A single glutamate stands among lysines, leucines and alanines on a largely helical face of uL18, a protein of the large subunit of the bacterial ribosome. A nanobody of 116 residues is to be fitted to this face. All structures and changes in binding described here come from a model, and none has been tested at the bench.

The target sequence is: MSKSSDKKIRFERRRNRSRRQNRFHAERYRLVISRSLKNISAQIIDDLQGSTLVSASTLDKNLQNKLKKAASKINQSKLVGEALAAKAKVKDIEKVVFDRNGLPYHGRVKALADGARAGGLVF

The starting nanobody is: EVQLVESGGGLVQAGGSLRLSCAASGSTSNIFHIGWYRQAPGKQRVVVASILFETIILYSNSVKGRFTISRDNAKNTVYLQMNSLKPEDTAVYYCWLRDYNYRDYWGQGTQVTVSS

Predicted structure:
């Protein structure tokens, strides 16, 4: 087995532990972040029903005019967080459990979290 | 560049009401989040109420049901109606705007003092 395969297995174990620790919270839905090279997204998930309640992404057509006004990927990530929080407010969702999905808490991941808090989500 | 002028602060007895106003001048087309912060003596400046993306209204738990944020787009003015005031509402109140480049614009602040 290659070093690349071992690293992949260890990373996947970290992601699975994060999911186990954050799933099925007694009182809160779960905010999950996904990041690729070019894009970042987040969802608020009801783990009991297995459904996504709200989502926001740098790929959202409805956000493109707002995203164009932001100068950086960090600021775009903050705006995605604020948009997620706005959608959550419409559904009366305020408190969530933040799931980093195995990603480090800095850069675009931290920026999305900061924007979500600025938009009124508590975690 | 945006300039903010606050008014409406003062001294009021507990249970009373005040209405704060914040007139914005300059270009506001790049603003997505507007609101009011307050800073009590010896405390950090904290959000009181805000309007996000023109339609989503947010309140801190300490003011829900007592304070109402609103705006008049024709006058480029943001309001904070403060009812049922309590001594713990005593603070300097700041008008605040944030643009899409995450630059913050602050007013000079207006003192609100609530006596028992």
């Amino acid at each position: 087995m290659s070093k690349s395969s071992d690293k992949k297995i260890r990373f996947e174990r970290r992601r699975n532990r994060s999911r186990r620790q954050n799933r099925f919270h007694a009182e809160r839905y779960r905010l999950v972040i996904s990041r690729s090279l070019k894009n970042i997204s987040a969802q608020i998930i009801d783990d009991l029903q297995g459904s996504t309640l709200v989502s926001a992404s740098t790929l959202d057509k409805n956000l493109q005019n707002k995203l164009k006004k932001a100068a950086s990927k960090i600021n775009q990530s903050k705006l995605v967080g604020e948009a997620l929080a706005a959608k959550a407010k419409v559904k009366d969702i305020e408190k969530v459990v933040f799931d980093r999905n195995g990603l480090p808490y800095h850069g675009r991941v931290k920026a999305l979290a900061d924007g979500a808090r600025a938009g009124g989500l508590v975690f | 560049e945006v300039q903010l002028v606050e008014s409406g602060g003062g001294l009021v007895q507990a249970g009373g009401s005040l209405r704060l106003s914040c007139a914005a001048s300059g270009s506001t087309s790049n603003i997505f989040h507007i609101g009011w912060y307050r800073q009590a003596p010896g405390k950090q400046r904290v959000v009181v109420a805000s309007i996000l993306f023109e339609t989503i209204i947010l309140y801190s738990n300490s003011v829900k049901g007592r304070f109402t944020i609103s705006r008049d787009n024709a006058k480029n003015t943001v309001y904070l109606q403060m009812n049922s005031l309590k001594p713990e509402d005593t603070a300097v109140y700041y008008c605040w705007l944030r643009d899409y480049n995450y630059r913050d614009y602050w007013g000079q602040g207006t003192q609100v003092t609530v006596s028992s």

Residues are numbered consecutively along each chain, without antibody conventions. At the outset, the nanobody's Phe32 (CDR1), Leu52 and Phe53 (CDR2) and Tyr102 (CDR3) surround that glutamate, the target's Glu82. Ile56 and Leu58 of CDR2 reach the target's Lys89, while Tyr100 of CDR3 lies against its Lys66, Lys69 and Leu79. Each mutant carries one substitution in the nanobody and is compared with the current lead, initially the starting design.

With F53Y, predicted binding is much weaker. Phe53 rests against the target's Lys66, Glu82 and Ala83, whereas the tyrosine mutant finds no reliable placement. Only a hydroxyl has been added, which suggests that the spot has no room or partner for a polar tip.

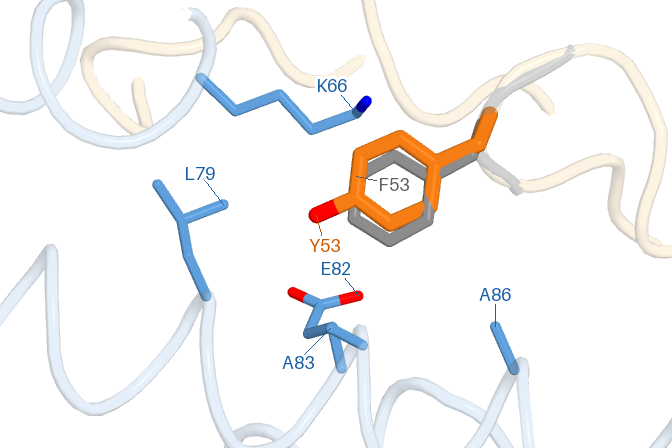
F53Y, superposed on the lead's pose near the target's Lys66, Glu82 and Ala83, with the old side chain gray, the new one orange and target residues blue. Dashes in these pictures mark polar contacts in a single prediction; the description keeps to bonds found in a majority of the models.

The substitution F32W is predicted to impair binding. Phe32 touches both Leu79 and Glu82 of the target. Tryptophan keeps only Glu82, and the nanobody docks differently, perhaps because the larger indole cannot sit where the phenyl ring does.

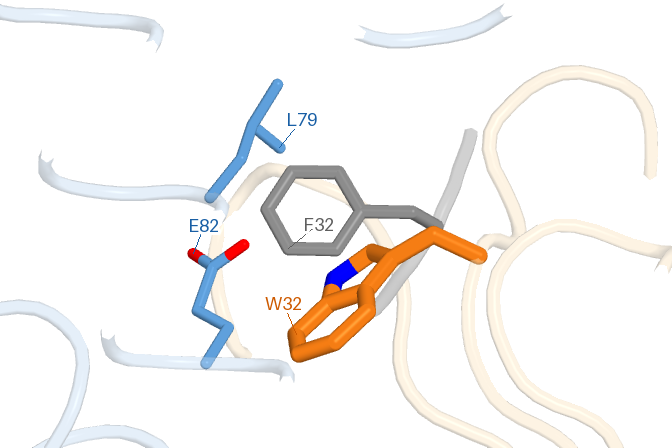
F32W beside the target's Leu79 and Glu82.

In the H33N mutant the modelled interface deteriorates. His33 of CDR1 only grazes the target's Glu82 and Ala118, while asparagine forms a hydrogen bond to Glu82. Phe53 also reaches the target's Leu63, but Leu52 loses Glu82 and Leu58 loses Gly119. The new bond apparently does not repay the lost packing.

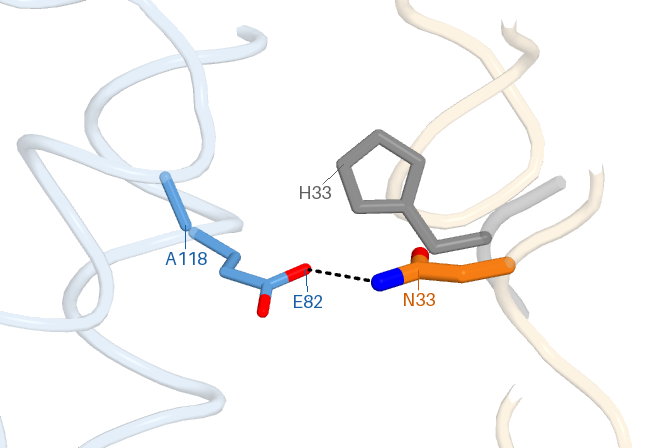
H33N with the target's Glu82 and Ala118.

F53M is predicted to bind far worse. The model cannot settle on a complex once methionine replaces the ring that lay against the target's Lys66, Glu82 and Ala83. Taken with the tyrosine result, this suggests that the position needs a flat, rigid shape as well as nonpolar character.

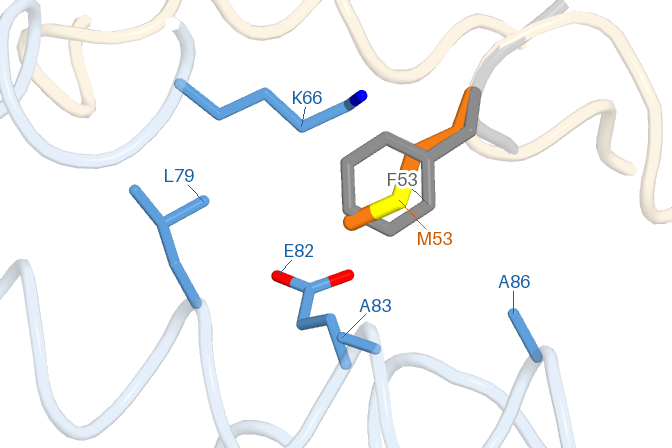
F53M, superposed on the lead's pose, with the target's Lys66, Glu82 and Ala83.

Predicted binding is reduced by L58Y. Leucine leans on the target's Lys89 and Gly119, but tyrosine makes no consistent contact with the target. A larger side chain offers more surface, which is of little use unless it lies against something.

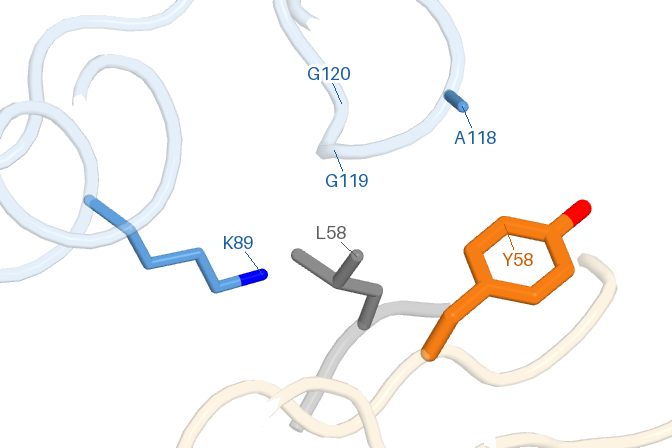
L58Y near the target's Lys89 and Gly119.

The CDR1 substitution S29Y makes predicted binding much weaker. Ser29 merely brushes the target's Lys69, and the mutant has no dependable docking position. So faint a contact does not explain the loss, though a bulky ring might crowd the interface or disturb the loop.

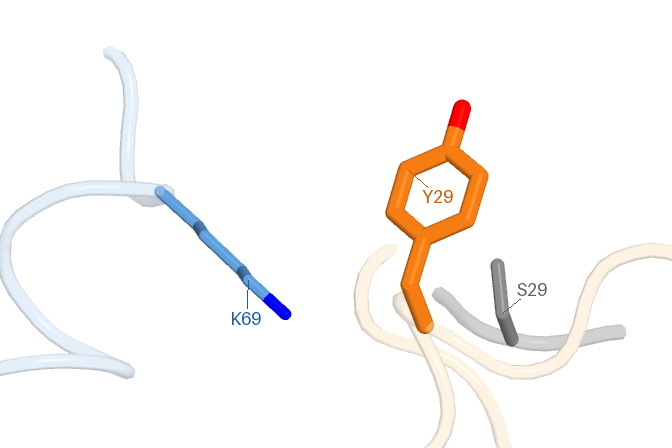
S29Y next to the target's Lys69.

I56T is predicted to impair binding severely. Ile56 covers the target's Ala86 and Lys89, and with threonine the placement of the nanobody becomes uncertain. Threonine keeps the branched shape but is smaller and polar, probably a poor match for an alanine methyl group and the hydrocarbon stem of a lysine.

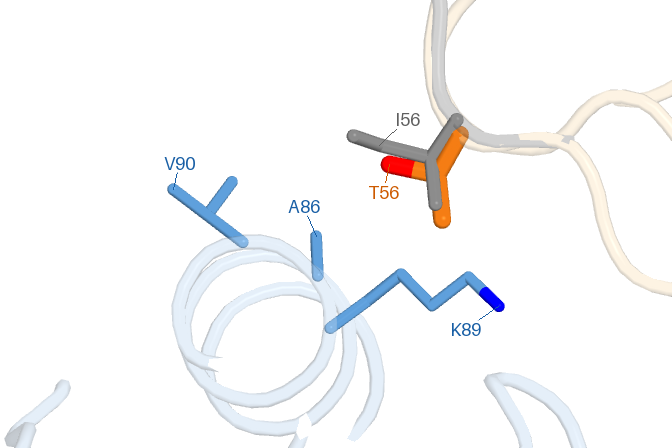
I56T, superposed on the lead's pose, with the target's Ala86, Lys89 and Val90.

The L58E mutant is predicted to bind worse. Glutamate could in principle pair with the target's Lys89, yet the leucine's packing on Lys89 and Gly119 gives way to a complex the model cannot place with confidence. Both replacements at this position are consistent with a preference for a compact, nonpolar side chain.

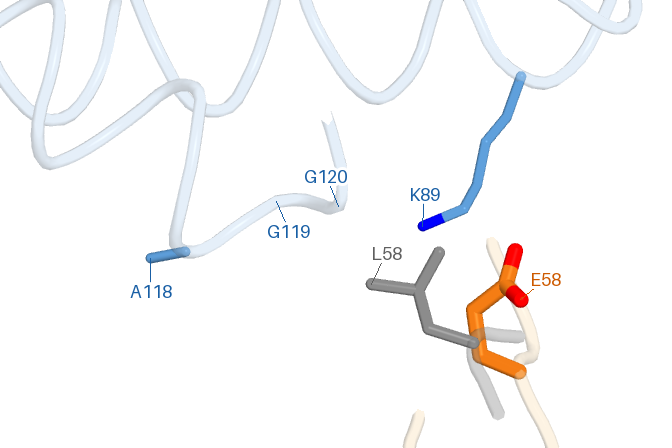
L58E near the target's Lys89 and Gly119.

With F32M, the modelled interface deteriorates. Methionine holds the target's Leu79 but lets go of Glu82, the reverse of tryptophan. His33 now packs against Glu82 and hydrogen-bonds to it, and the nanobody's Glu54 forms a salt bridge with the target's Lys69. However, Leu52, Ile56 and Leu58 lose Glu82, Lys89 and Gly119, respectively. Phenylalanine seems best shaped to span Leu79 and Glu82.

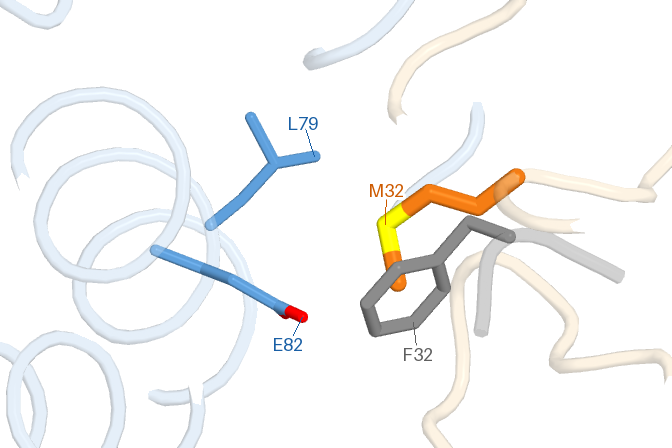
F32M beside the target's Leu79 and Glu82.

Y102F is predicted to improve binding, and this mutant becomes the current lead. Tyr102 packs against the target's Asn75, Lys78 and Leu79 and hydrogen-bonds to Glu82. Phenylalanine gives up that bond and the Asn75 contact, keeps Lys78 and Leu79, and lays its ring against Glu82.

The neighbors adjust as well. His33 gains a hydrogen bond to Glu82, Phe53 reaches Leu63 and Leu58 reaches Ala86, while Leu52 and Phe53 leave Glu82 and Ile56 leaves Lys89. A hydrogen bond must offset the cost of stripping water from its partners, and this hydroxyl may not have done so.

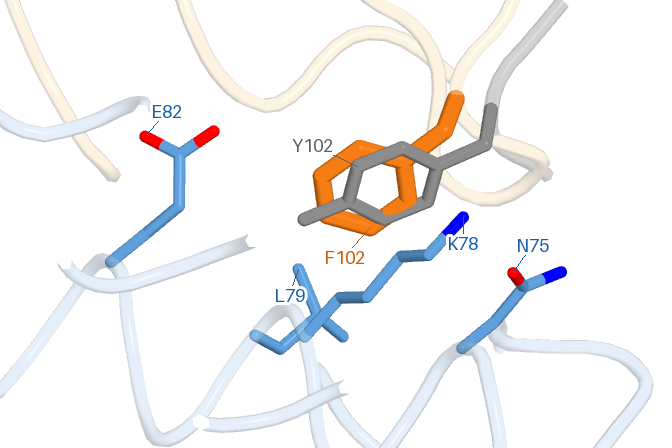
Y102F with the target's Asn75, Lys78, Leu79 and Glu82.

When R98K is added in CDR3, predicted binding is much stronger, so the current lead now carries R98K/Y102F. Arg98 forms a salt bridge with the target's Glu82. Lysine preserves the bridge and also packs against the glutamate.

The nanobody's framework residue Val47 now meets the target's Lys89 and Val90, and Leu52 meets Ala83. His33 loses its bond to Glu82, Phe53 leaves Ala83 and Leu58 leaves Lys89. Since the charge is the same, the gain plausibly comes from shape, with the slimmer lysine allowing the nanobody to seat more snugly.

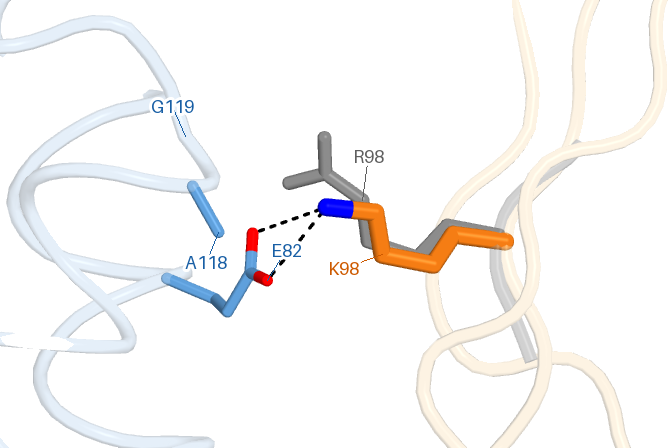
R98K with the target's Glu82, Ala118 and Gly119, the earlier binder superposed on the mutant's pose.

For Y100F, predicted binding is reduced. In the current lead, Tyr100 packs against the target's Lys69 and Leu79 and hydrogen-bonds to the backbone of Lys66. Phenylalanine touches the same residues but cannot form the bond. This hydroxyl, unlike the one at position 102, appears to be worth keeping.

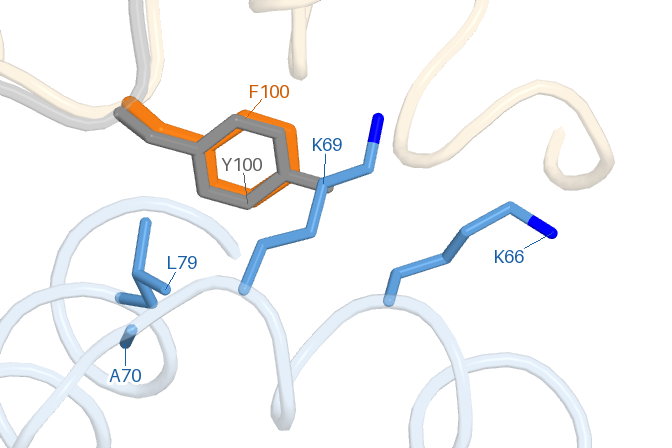
Y100F with the target's Lys66, Lys69 and Leu79.

The reversion F102Y is predicted to bind far worse. Phe102 by now lies against the target's Asn75, Lys78, Leu79 and Glu82. Tyrosine trades the packing on Glu82 for hydrogen bonds to that residue and to the backbone of Leu79, and the nanobody shifts. Phe53 regains Ala83 and Leu58 regains Lys89, but the Val47 and Leu52 contacts that arrived with Lys98 disappear. The seating reached with lysine thus seems to depend on phenylalanine at 102.

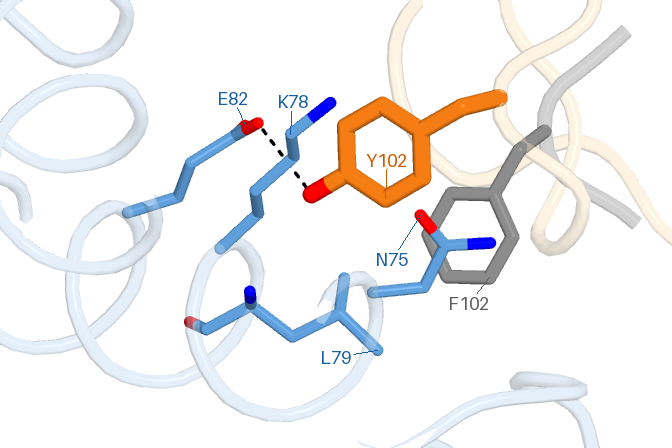
F102Y with the target's Asn75, Lys78, Leu79 and Glu82, the earlier binder superposed on the mutant's pose.

With F102E, the modelled interface deteriorates sharply, and no trustworthy arrangement emerges. Although the target's Lys78 offers an opposite charge, the substitution removes the ring from Leu79 and would put a carboxylate close to Glu82. Lost packing and repulsion probably both contribute.

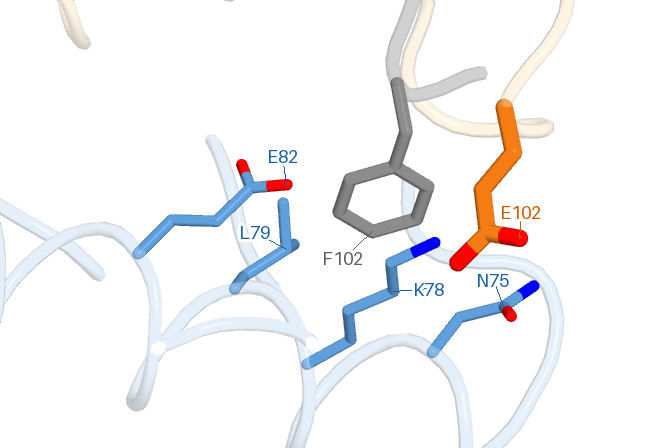
F102E among the target's Asn75, Lys78, Leu79 and Glu82.

K98Y is predicted to impair binding greatly. Tyrosine cannot reproduce the salt bridge from Lys98 to the target's Glu82, and the mutant lacks a well-defined docking position. Across arginine, lysine and tyrosine, the pattern points to a need for positive charge on a slender side chain.

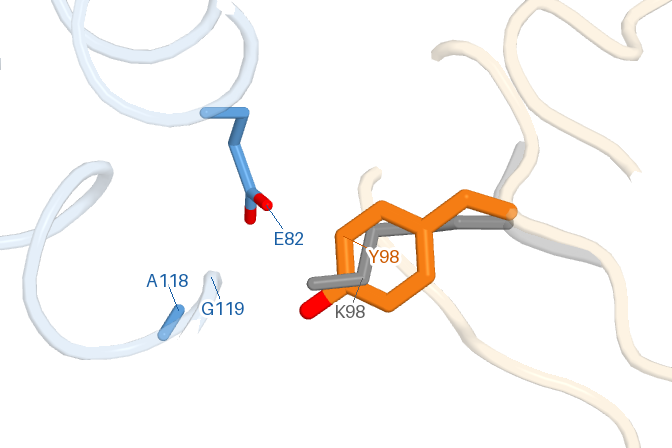
K98Y, superposed on the lead's pose, with the target's Glu82, Ala118 and Gly119.

Predicted binding is much weaker with Y100D. Aspartate forms a salt bridge with the target's Lys66 but forfeits the tyrosine's backbone hydrogen bond and its packing on Lys69 and Leu79. Elsewhere, Ile56 picks up the target's Asn62 and Phe53 loses Leu67. Phenylalanine costs less at this position, which suggests that the ring matters beyond its hydroxyl.

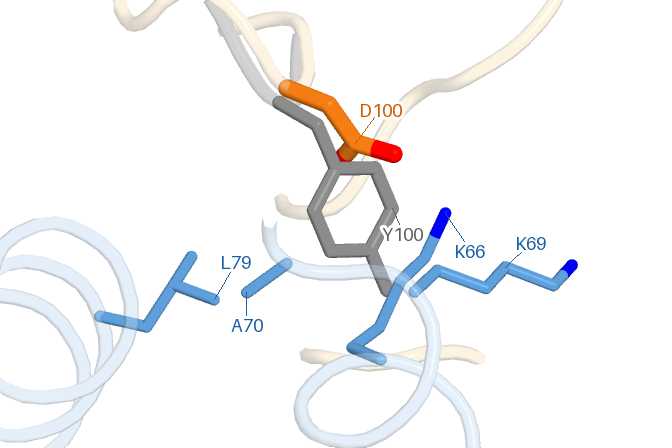
Y100D with the target's Lys66, Lys69 and Leu79.

The best design overall is R98K/Y102F, which has a confidently modelled interface and is predicted to bind far better than the starting nanobody.

Its sequence is: EVQLVESGGGLVQAGGSLRLSCAASGSTSNIFHIGWYRQAPGKQRVVVASILFETIILYSNSVKGRFTISRDNAKNTVYLQMNSLKPEDTAVYYCWLKDYNFRDYWGQGTQVTVSS

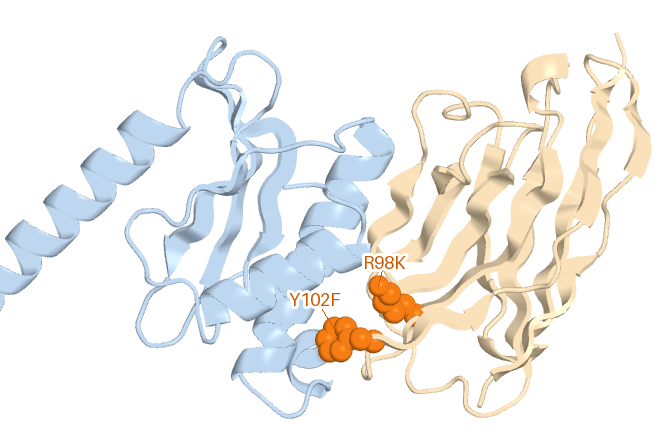
The whole final complex, with the target pale blue, the nanobody pale orange and the substituted side chains as orange spheres.

On this target, the predictions favor a salt bridge to Glu82 set within close nonpolar packing. Lysine at nanobody position 98 supplies the charge, while phenylalanines at 32 and 102 cover the target's Glu82 and Leu79. Position 53 favors another phenylalanine, which in the final complex lies against the target's Leu63, Lys66, Leu67 and Leu79. Position 100 favors tyrosine, with its ring on Lys69 and Leu79 and a hydrogen bond to the Lys66 backbone.

Aliphatic side chains complete the modelled interface: Ile56 on the target's Leu63, Leu58 on Ala86, Lys87 and Val90, Leu52 on Ala83, and Val47 on Lys89 and Val90. The nanobody's His33 rests on Ala86, and its Glu54 pairs with Lys69. Of these, only positions 33, 56 and 58 have been varied, each favoring its original residue.

The predictions argue against hydroxyls at 53, 56 and 102, larger side chains at 29, 32 and 58, and methionine in place of the rings at 32 and 53. They also disfavor acidic residues at 58, 100 and 102, despite the target's many lysines. In these models, a new polar contact tends not to pay when it costs existing packing.